Student: This site on Lactonifactor acylphosphatase poses a chemical problem: greasy helical side chains sit among charged ones, beside a loop with exposed backbone. How does a 90-residue minibinder accommodate all three?

Target: MKIRQRLRIMESSNQKDLKIKLFFLADQMGLSGWIQHEAEGIVAAEIQGEEECLNLYLEQSMALYHISKERLICGPAKKGEAAREGLKIG

Starting binder: QKISKKNLAKYFKEEAKKFFTRVFFEKGSKIKISKKKLDELIDIYAKEVKKYFYEGKLDFEEEYKKKYSEDIILMIIEFAKRQIKRVRNQ

In silico complex, binder last:
């Protein structure tokens, strides 16, 4: 079942490329949605895909890019929408 | 899928053109670049990936960093790293 989940990630001072890395991982895993800077030090995203794939994306993002649980804020999972295609970066 | 070493430059250039055309010109993306600037960027990519493949250094000259946004430079660097890893692990 496809789900859609809003994310907010606080960047550490030395992770100016975090948005880019999160984008490439999502693209590599075939996820859709958008990733952008919301404010200085904050990356916001809304990622859509199969539930298991999205959960793996979150796990791998935290492990690969050293994102502690306190820096990742997940919104509630919503039903995925077919009209939301592709993966955008801003 | 096997990538020949004698065709590596062509492979890297063609893959970058396909990927960044999709990423930069898809509807809703906020990273803007003209078609002419994209073609110039792909030429820069081809020079840098050859250096990285043979020398292990991925180091953009300062003049390129002044011509393109930091996001674009970081995306090119991350793409190059992933493509070289793919070729080396084939």
């Amino acid at each position: 079942m496809k789900i859609r989940q809003r994310l907010r990630i606080m960047e550490s001072s030395n992770q100016k490329d975090l948005k880019i890395k999160l984008f490439f991982l999502a693209d590599q895993m075939g996820l859709s949605g958008w990733i952008q800077h919301e404010a200085e030090g904050i990356v916001a995203a809304e990622i859509q895909g199969e539930e298991e794939c999205l959960n793996l994306y979150l796990e791998q993002s935290m492990a690969l890019y050293h994102i502690s649980k306190e820096r990742l804020i997940c919104g509630p999972a919503k039903k995925g929408e077919a009209a939301r295609e592709g993966l955008k970066i801003g | 899928q096997k990538i020949s070493k004698k065709n590596l430059a062509k492979y890297f250039k063609e893959e970058a053109k396909k990927f960044f055309t999709r990423v930069f010109f898809e509807k809703g993306s906020k990273i803007k670049i003209s078609k002419k600037k994209l073609d110039e960027l792909i030429d820069i990519y081809a020079k840098e990936v050859k250096k990285y493949f043979y020398e292990g250094k991925l180091d953009f000259e300062e003049e390129y960093k002044k011509k393109y946004s930091e996001d674009i430079i970081l995306m090119i660097i991350e793409f190059a790293k992933r493509q070289i890893k793919r070729v080396r692990n084939q």

Tutor: Binder helices 1 and 4 cover target Ile20, Phe23 and Phe24, flanked by salt bridges, while a binder loop meets target Ile89. Every structure and outcome here is computed, with nothing measured in a laboratory.

Student: Binder Ser29 grazes target Ile89, and binder Ile31 rests against it. Is Ser29→Glu with Ile31→Leu expected to keep, gain or lose binding?

Tutor: It is predicted to lose binding. Leu31 still meets target Ile89, but Glu29 finds no lasting partner, and binder Arg82 loses its hydrogen bond to target Tyr65. Neither replacement can be blamed alone.

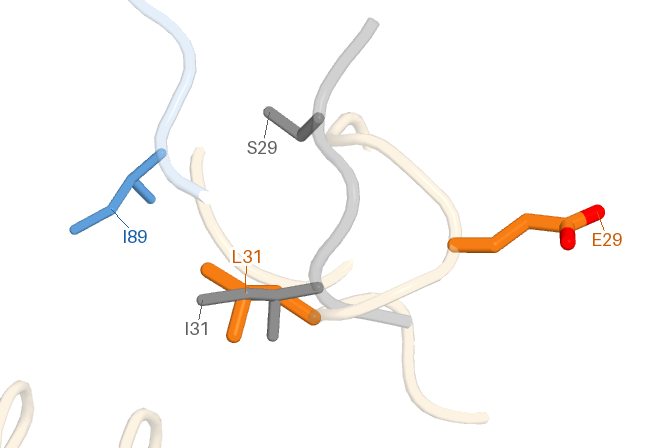
Ser29→Glu and Ile31→Leu near target Ile89, with old side chains gray, new ones orange and target residues blue. The close-ups each come from a single predicted structure, whose polar contacts are dashed; the discussion ignores those that don't recur across predictions.

Student: How does Ile31→Lys alone, at that same contact, change affinity?

Tutor: It lowers predicted affinity. The lysine retains target Ile89 and hydrogen-bonds to target Gly90's backbone, but approaches target Lys19, where repulsion may outweigh the added bond.

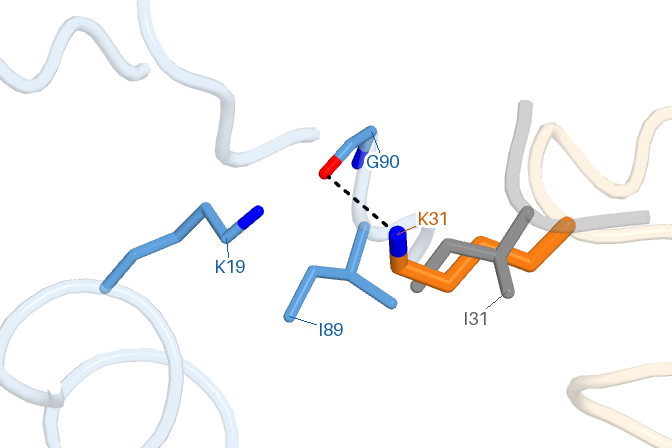
Ile31→Lys with target Lys19, Ile89 and Gly90.

Student: Binder Leu74 touches target Asp17 and Ile20; binder Glu78 touches target Ile20 and Phe24. In which direction does Leu74→Ile with Glu78→Asp push binding?

Tutor: Sharply downward, in the prediction. The binder cannot be placed reliably, so contacts offer no explanation. Both new residues favor helices less, which might unsettle helix 4.

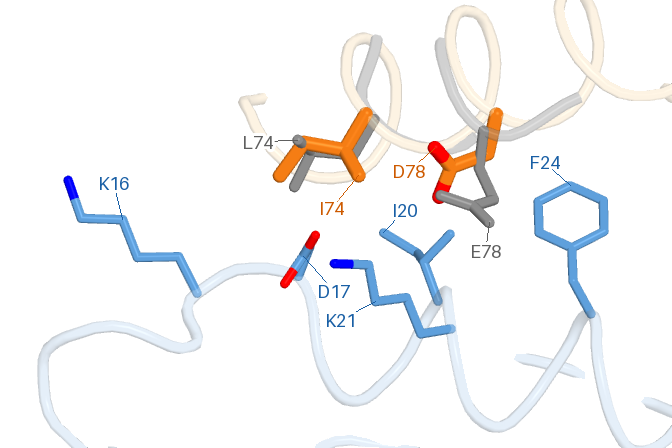
Leu74→Ile and Glu78→Asp with target Lys16, Asp17, Ile20, Lys21 and Phe24.

Student: Imagine changing only Gly28→Ala, where the binder loop brushes target Lys88. How would affinity compare?

Tutor: Modelled affinity is far lower. Alanine makes fuller contact with target Lys88, which hardly explains the loss; perhaps the loop needs glycine's backbone freedom.

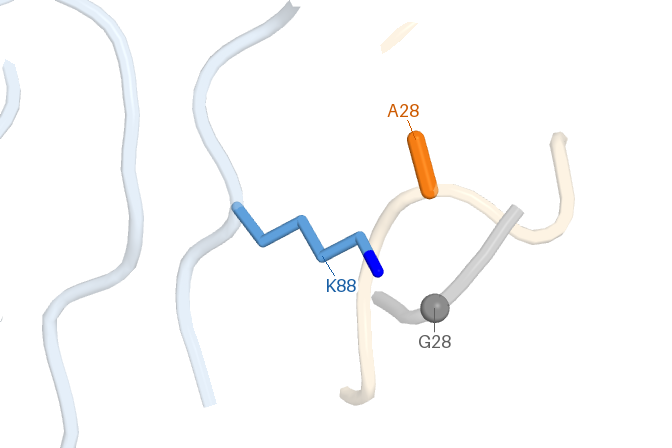
Gly28→Ala with target Lys88.

Student: Binder Lys27 also skims target Lys88. Evaluate Lys27→Asn against the parent sequence, our best so far.

Tutor: It is predicted to outperform the parent sequence, and takes its place. Asn27 hydrogen-bonds to target Leu87's backbone, while binder Ser29 and Ile31 settle against target Ile89 and Gly90, respectively. The short amide seems to seat the whole loop.

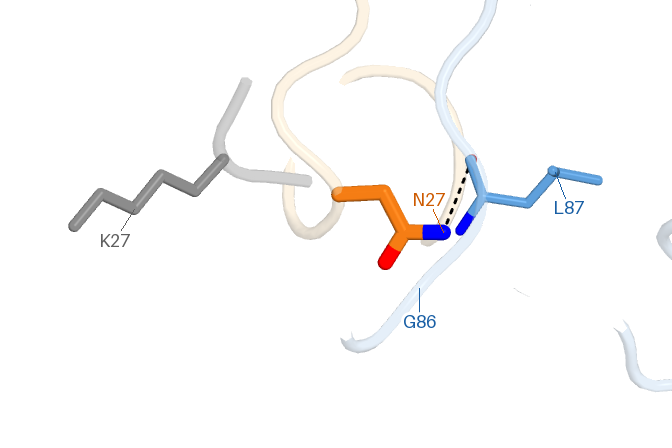
Lys27→Asn with target Gly86 and Leu87.

Student: Binder Gln1, at the chain's start, and Gln83, in helix 4, lack lasting target contacts. Is Gln1→Asn with Gln83→Phe a gain or a loss?

Tutor: A computed gain, so both join Asn27 in the parent sequence. Neither new residue engages the target steadily, leaving the benefit unexplained and the credit unassigned.

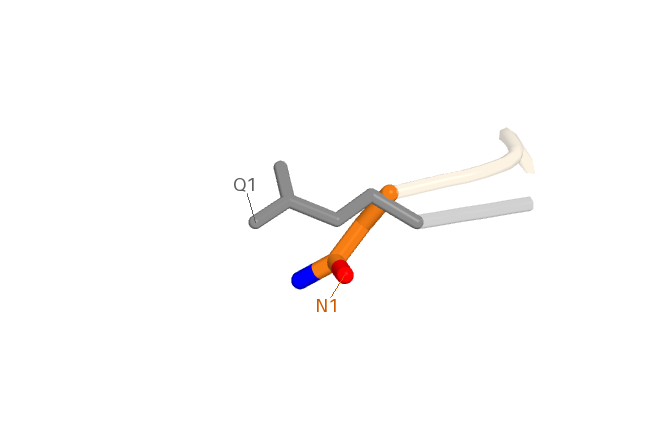
Gln1→Asn, with no target residue close enough to draw.

Student: Binder Phe19 leans on target Phe24, and binder Met75 spans target Ile20, Phe23, Phe24 and Ile89. Should Phe19→Lys with Met75→Ile keep, gain or lose binding?

Tutor: It is expected to lose binding. The new lysine forms a salt bridge with target Asp27 in place of the aromatic contact, and Ile75 misses target Phe23. Either loss of nonpolar cover could be responsible.

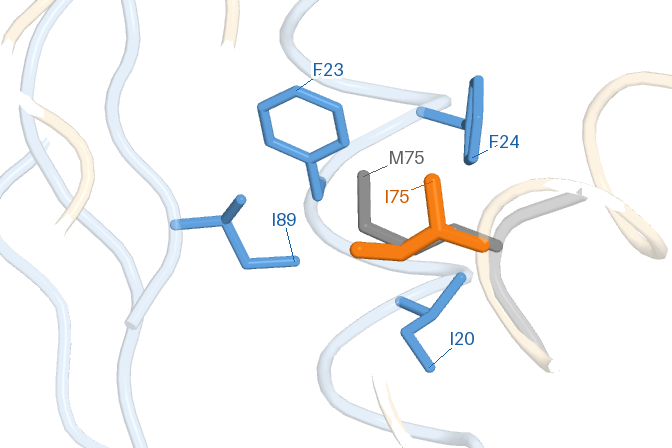
Met75→Ile with target Ile20, Phe23, Phe24 and Ile89.

Student: Binder Ser29 now nestles against target Ile89 and hydrogen-bonds to its backbone. How does Ser29→Arg change affinity?

Tutor: Predicted affinity falls. Arg29 lies against the similarly charged target Lys88, and the backbone hydrogen bond between binder Lys30 and target Ile89 disappears. Bulk and charge may both displace the loop.

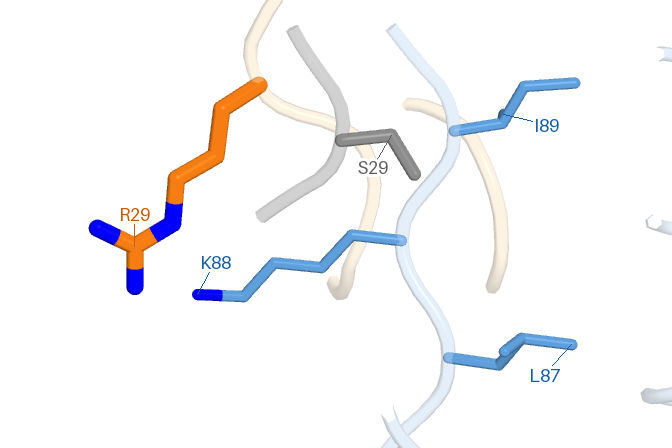
Ser29→Arg with target Leu87, Lys88 and Ile89.

Student: Binder Asn27 bonds to target Leu87, while binder Ile31 covers target Ile89 and Gly90. Which way does Asn27→Val with Ile31→Tyr push binding?

Tutor: Steeply downward, as modelled. Tyr31 adds hydrogen bonds to target Lys19 and Gly90, but Val27 merely contacts target Lys88, and binder Ser29 and Lys30 lose their bonds to target Ile89's backbone. The original network apparently matters more, though either replacement could disrupt it.

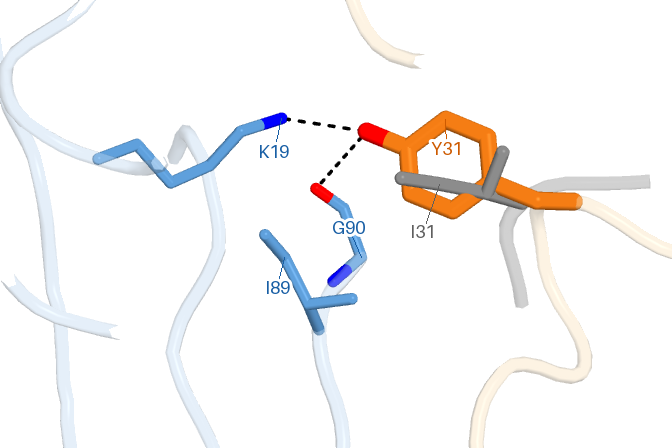
Ile31→Tyr with target Lys19, Ile89 and Gly90.

Student: Suppose the only difference is Val23→Leu, where binder helix 1 meets target Phe23. How would affinity compare?

Tutor: It is computed to be lower. Leucine reaches target Ile89 too, but binder Arg22 loses its salt bridge with target Asp27. The extra bulk may shift the helix.

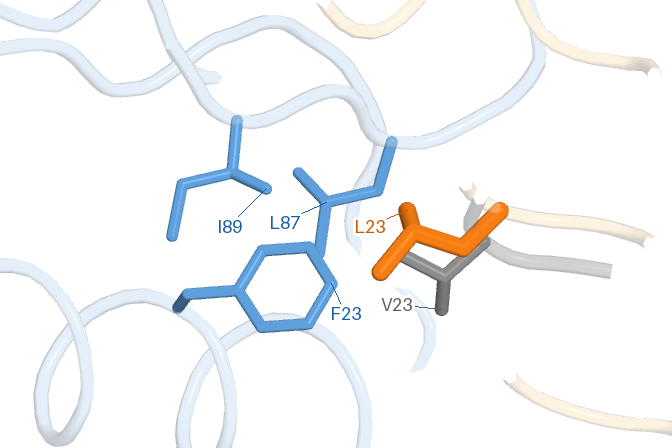
Val23→Leu with target Phe23, Leu87 and Ile89.

Student: Binder Glu78 lies along target Ile20, Lys21 and Phe24, near the like charge of target Asp17. Evaluate Glu78→Asp alone.

Tutor: It is predicted to underperform the parent sequence by a wide margin. Asp78 retains only target Phe24, and binder Arg82 loses its bond to target Tyr65. Since charge is unchanged, glutamate's extra length probably matters. This replacement could also account for the earlier loss alongside Leu74→Ile.

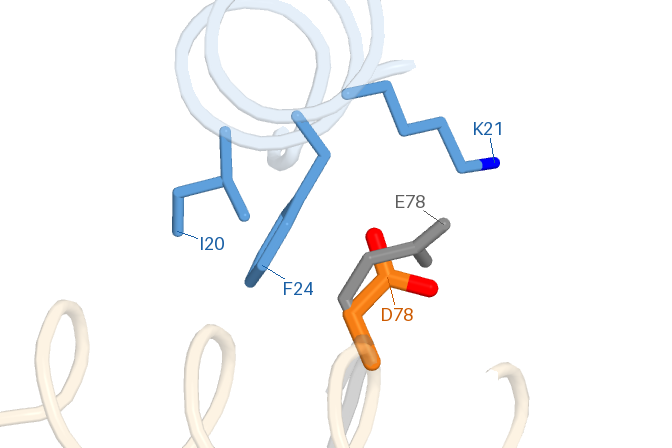
Glu78→Asp with target Ile20, Lys21 and Phe24.

Student: Is Leu74→Met, beside target Asp17 and Ile20, a gain or a loss?

Tutor: A wash in the prediction, so the parent sequence keeps leucine. Methionine touches the same residues, suggesting that a flexible nonpolar chain does the same job.

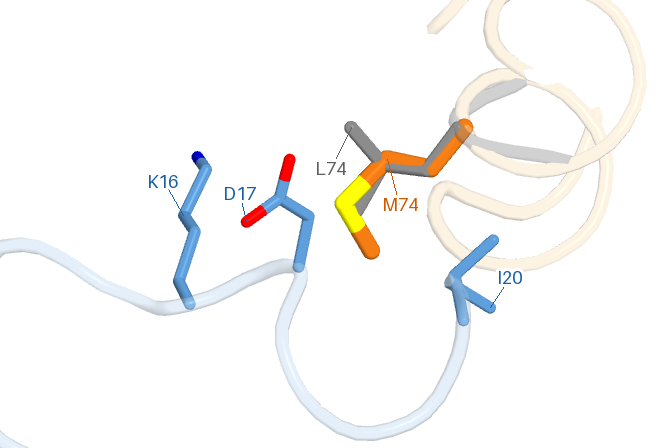
Leu74→Met with target Lys16, Asp17 and Ile20.

Student: Ser29→Ile replaces the serine bonded to target Ile89's backbone. Would this variant keep, gain or lose binding?

Tutor: A large loss is expected. Ile29 contacts target Lys88 instead, binder Lys30 loses its backbone bond, and binder Ile31 leaves target Ile89 and Gly90. Both isoleucine and arginine fare worse, so serine's small size and hydroxyl seem important.

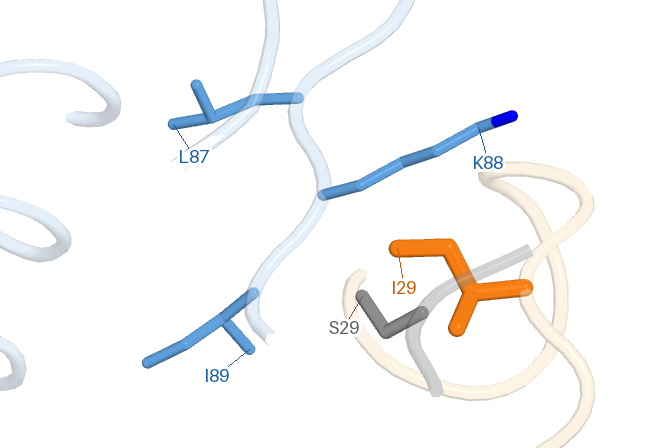
Ser29→Ile with target Leu87, Lys88 and Ile89.

Student: How does Phe19→Pro, replacing the helix 1 ring against target Phe24, change affinity?

Tutor: It greatly lowers predicted affinity, and no dependable arrangement of the complex emerges. Proline removes the aromatic surface and may also distort the helix.

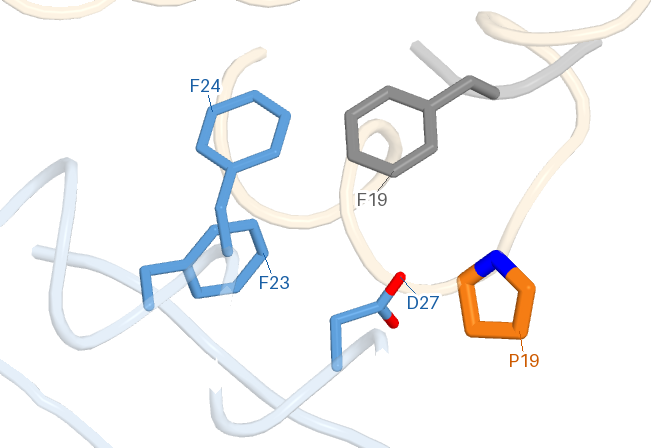
Phe19→Pro with target Phe23, Phe24 and Asp27, overlaid on the earlier design's pose.

Student: Binder Asn27 holds target Leu87's backbone, and binder Phe79 adjoins target Phe24. Where does Asn27→Lys with Phe79→Tyr push binding?

Tutor: Downward, as computed. Tyr79 keeps its contact, but Lys27 gives up the hydrogen bond and only grazes target Lys88. Undoing the earlier gain plausibly explains this; tyrosine's own effect is unresolved.

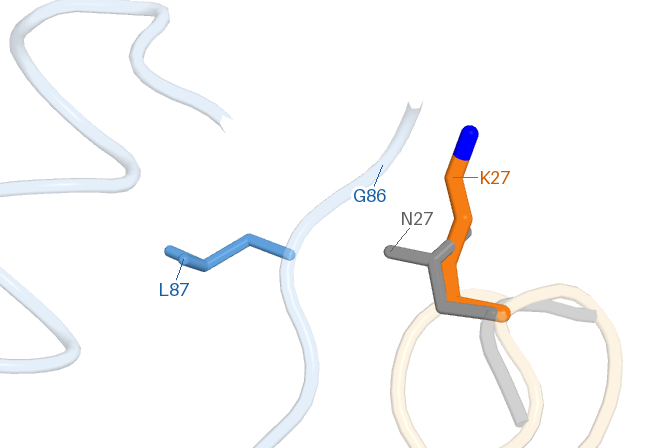
Asn27→Lys with target Gly86 and Leu87.

Student: Imagine only Phe19→Arg, again at the contact with target Phe24. How would affinity compare?

Tutor: Predicted affinity is far below the parent sequence's. Arginine forms a salt bridge with target Asp27, and binder Phe20 now meets target Phe24, but apparently neither compensates for the missing ring.

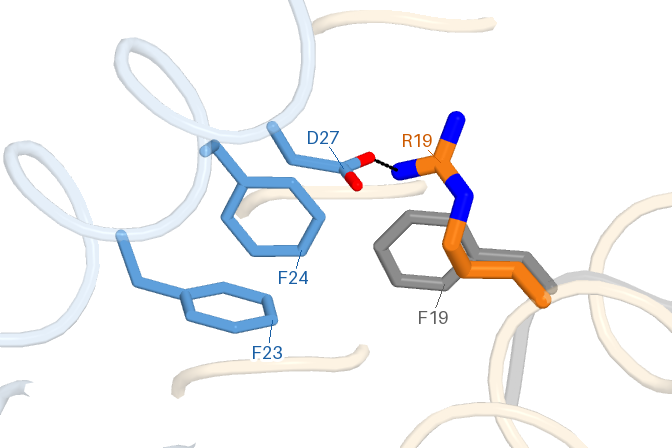
Phe19→Arg with target Phe23, Phe24 and Asp27.

Student: Which design is best overall?

Tutor: The one carrying Gln1→Asn, Lys27→Asn and Gln83→Phe. It is predicted to bind far better than the start, with a confidently modelled interface.

Final binder: NKISKKNLAKYFKEEAKKFFTRVFFENGSKIKISKKKLDELIDIYAKEVKKYFYEGKLDFEEEYKKKYSEDIILMIIEFAKRFIKRVRNQ

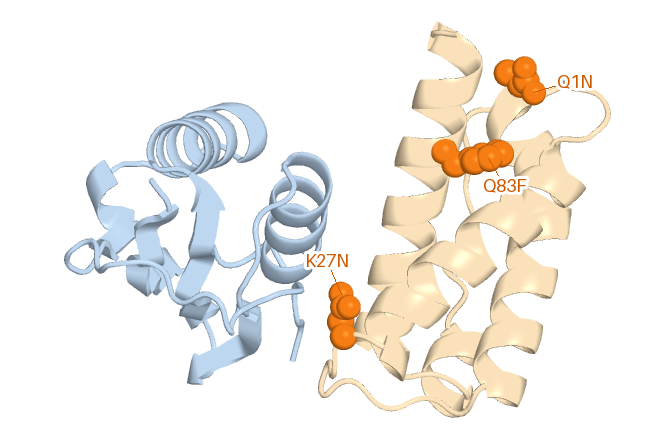
The final complex, with the target pale blue, the binder pale orange and side chains that differ from the start as orange spheres.

Student: What does this target want from a binder?

Tutor: The predictions favor nonpolar cover over target Ile20, Phe23 and Phe24. On the binder, that means aromatic Phe19, compact Val23, leucine or methionine at 74, and the reach of Glu78, with Met75 and Phe79, neither varied alone, completing the patch. Around it, binder Arg22, Glu70 and Asp71 pair with target Asp27, Lys16 and Lys19, respectively, and binder Arg82 hydrogen-bonds to target Gln28 and Tyr65, although no variant replaces these four.

Along target Leu87 to Gly90, the predictions favor a binder loop that hydrogen-bonds to the backbone, with an amide at 27, glycine at 28, a small hydroxyl at 29, the main chain of Lys30 and nonpolar Ile31. They disfavor crowding that loop, placing positive charge beside target Lys19 or Lys88, shortening binder Glu78, and trading binder Phe19 for proline or a salt bridge.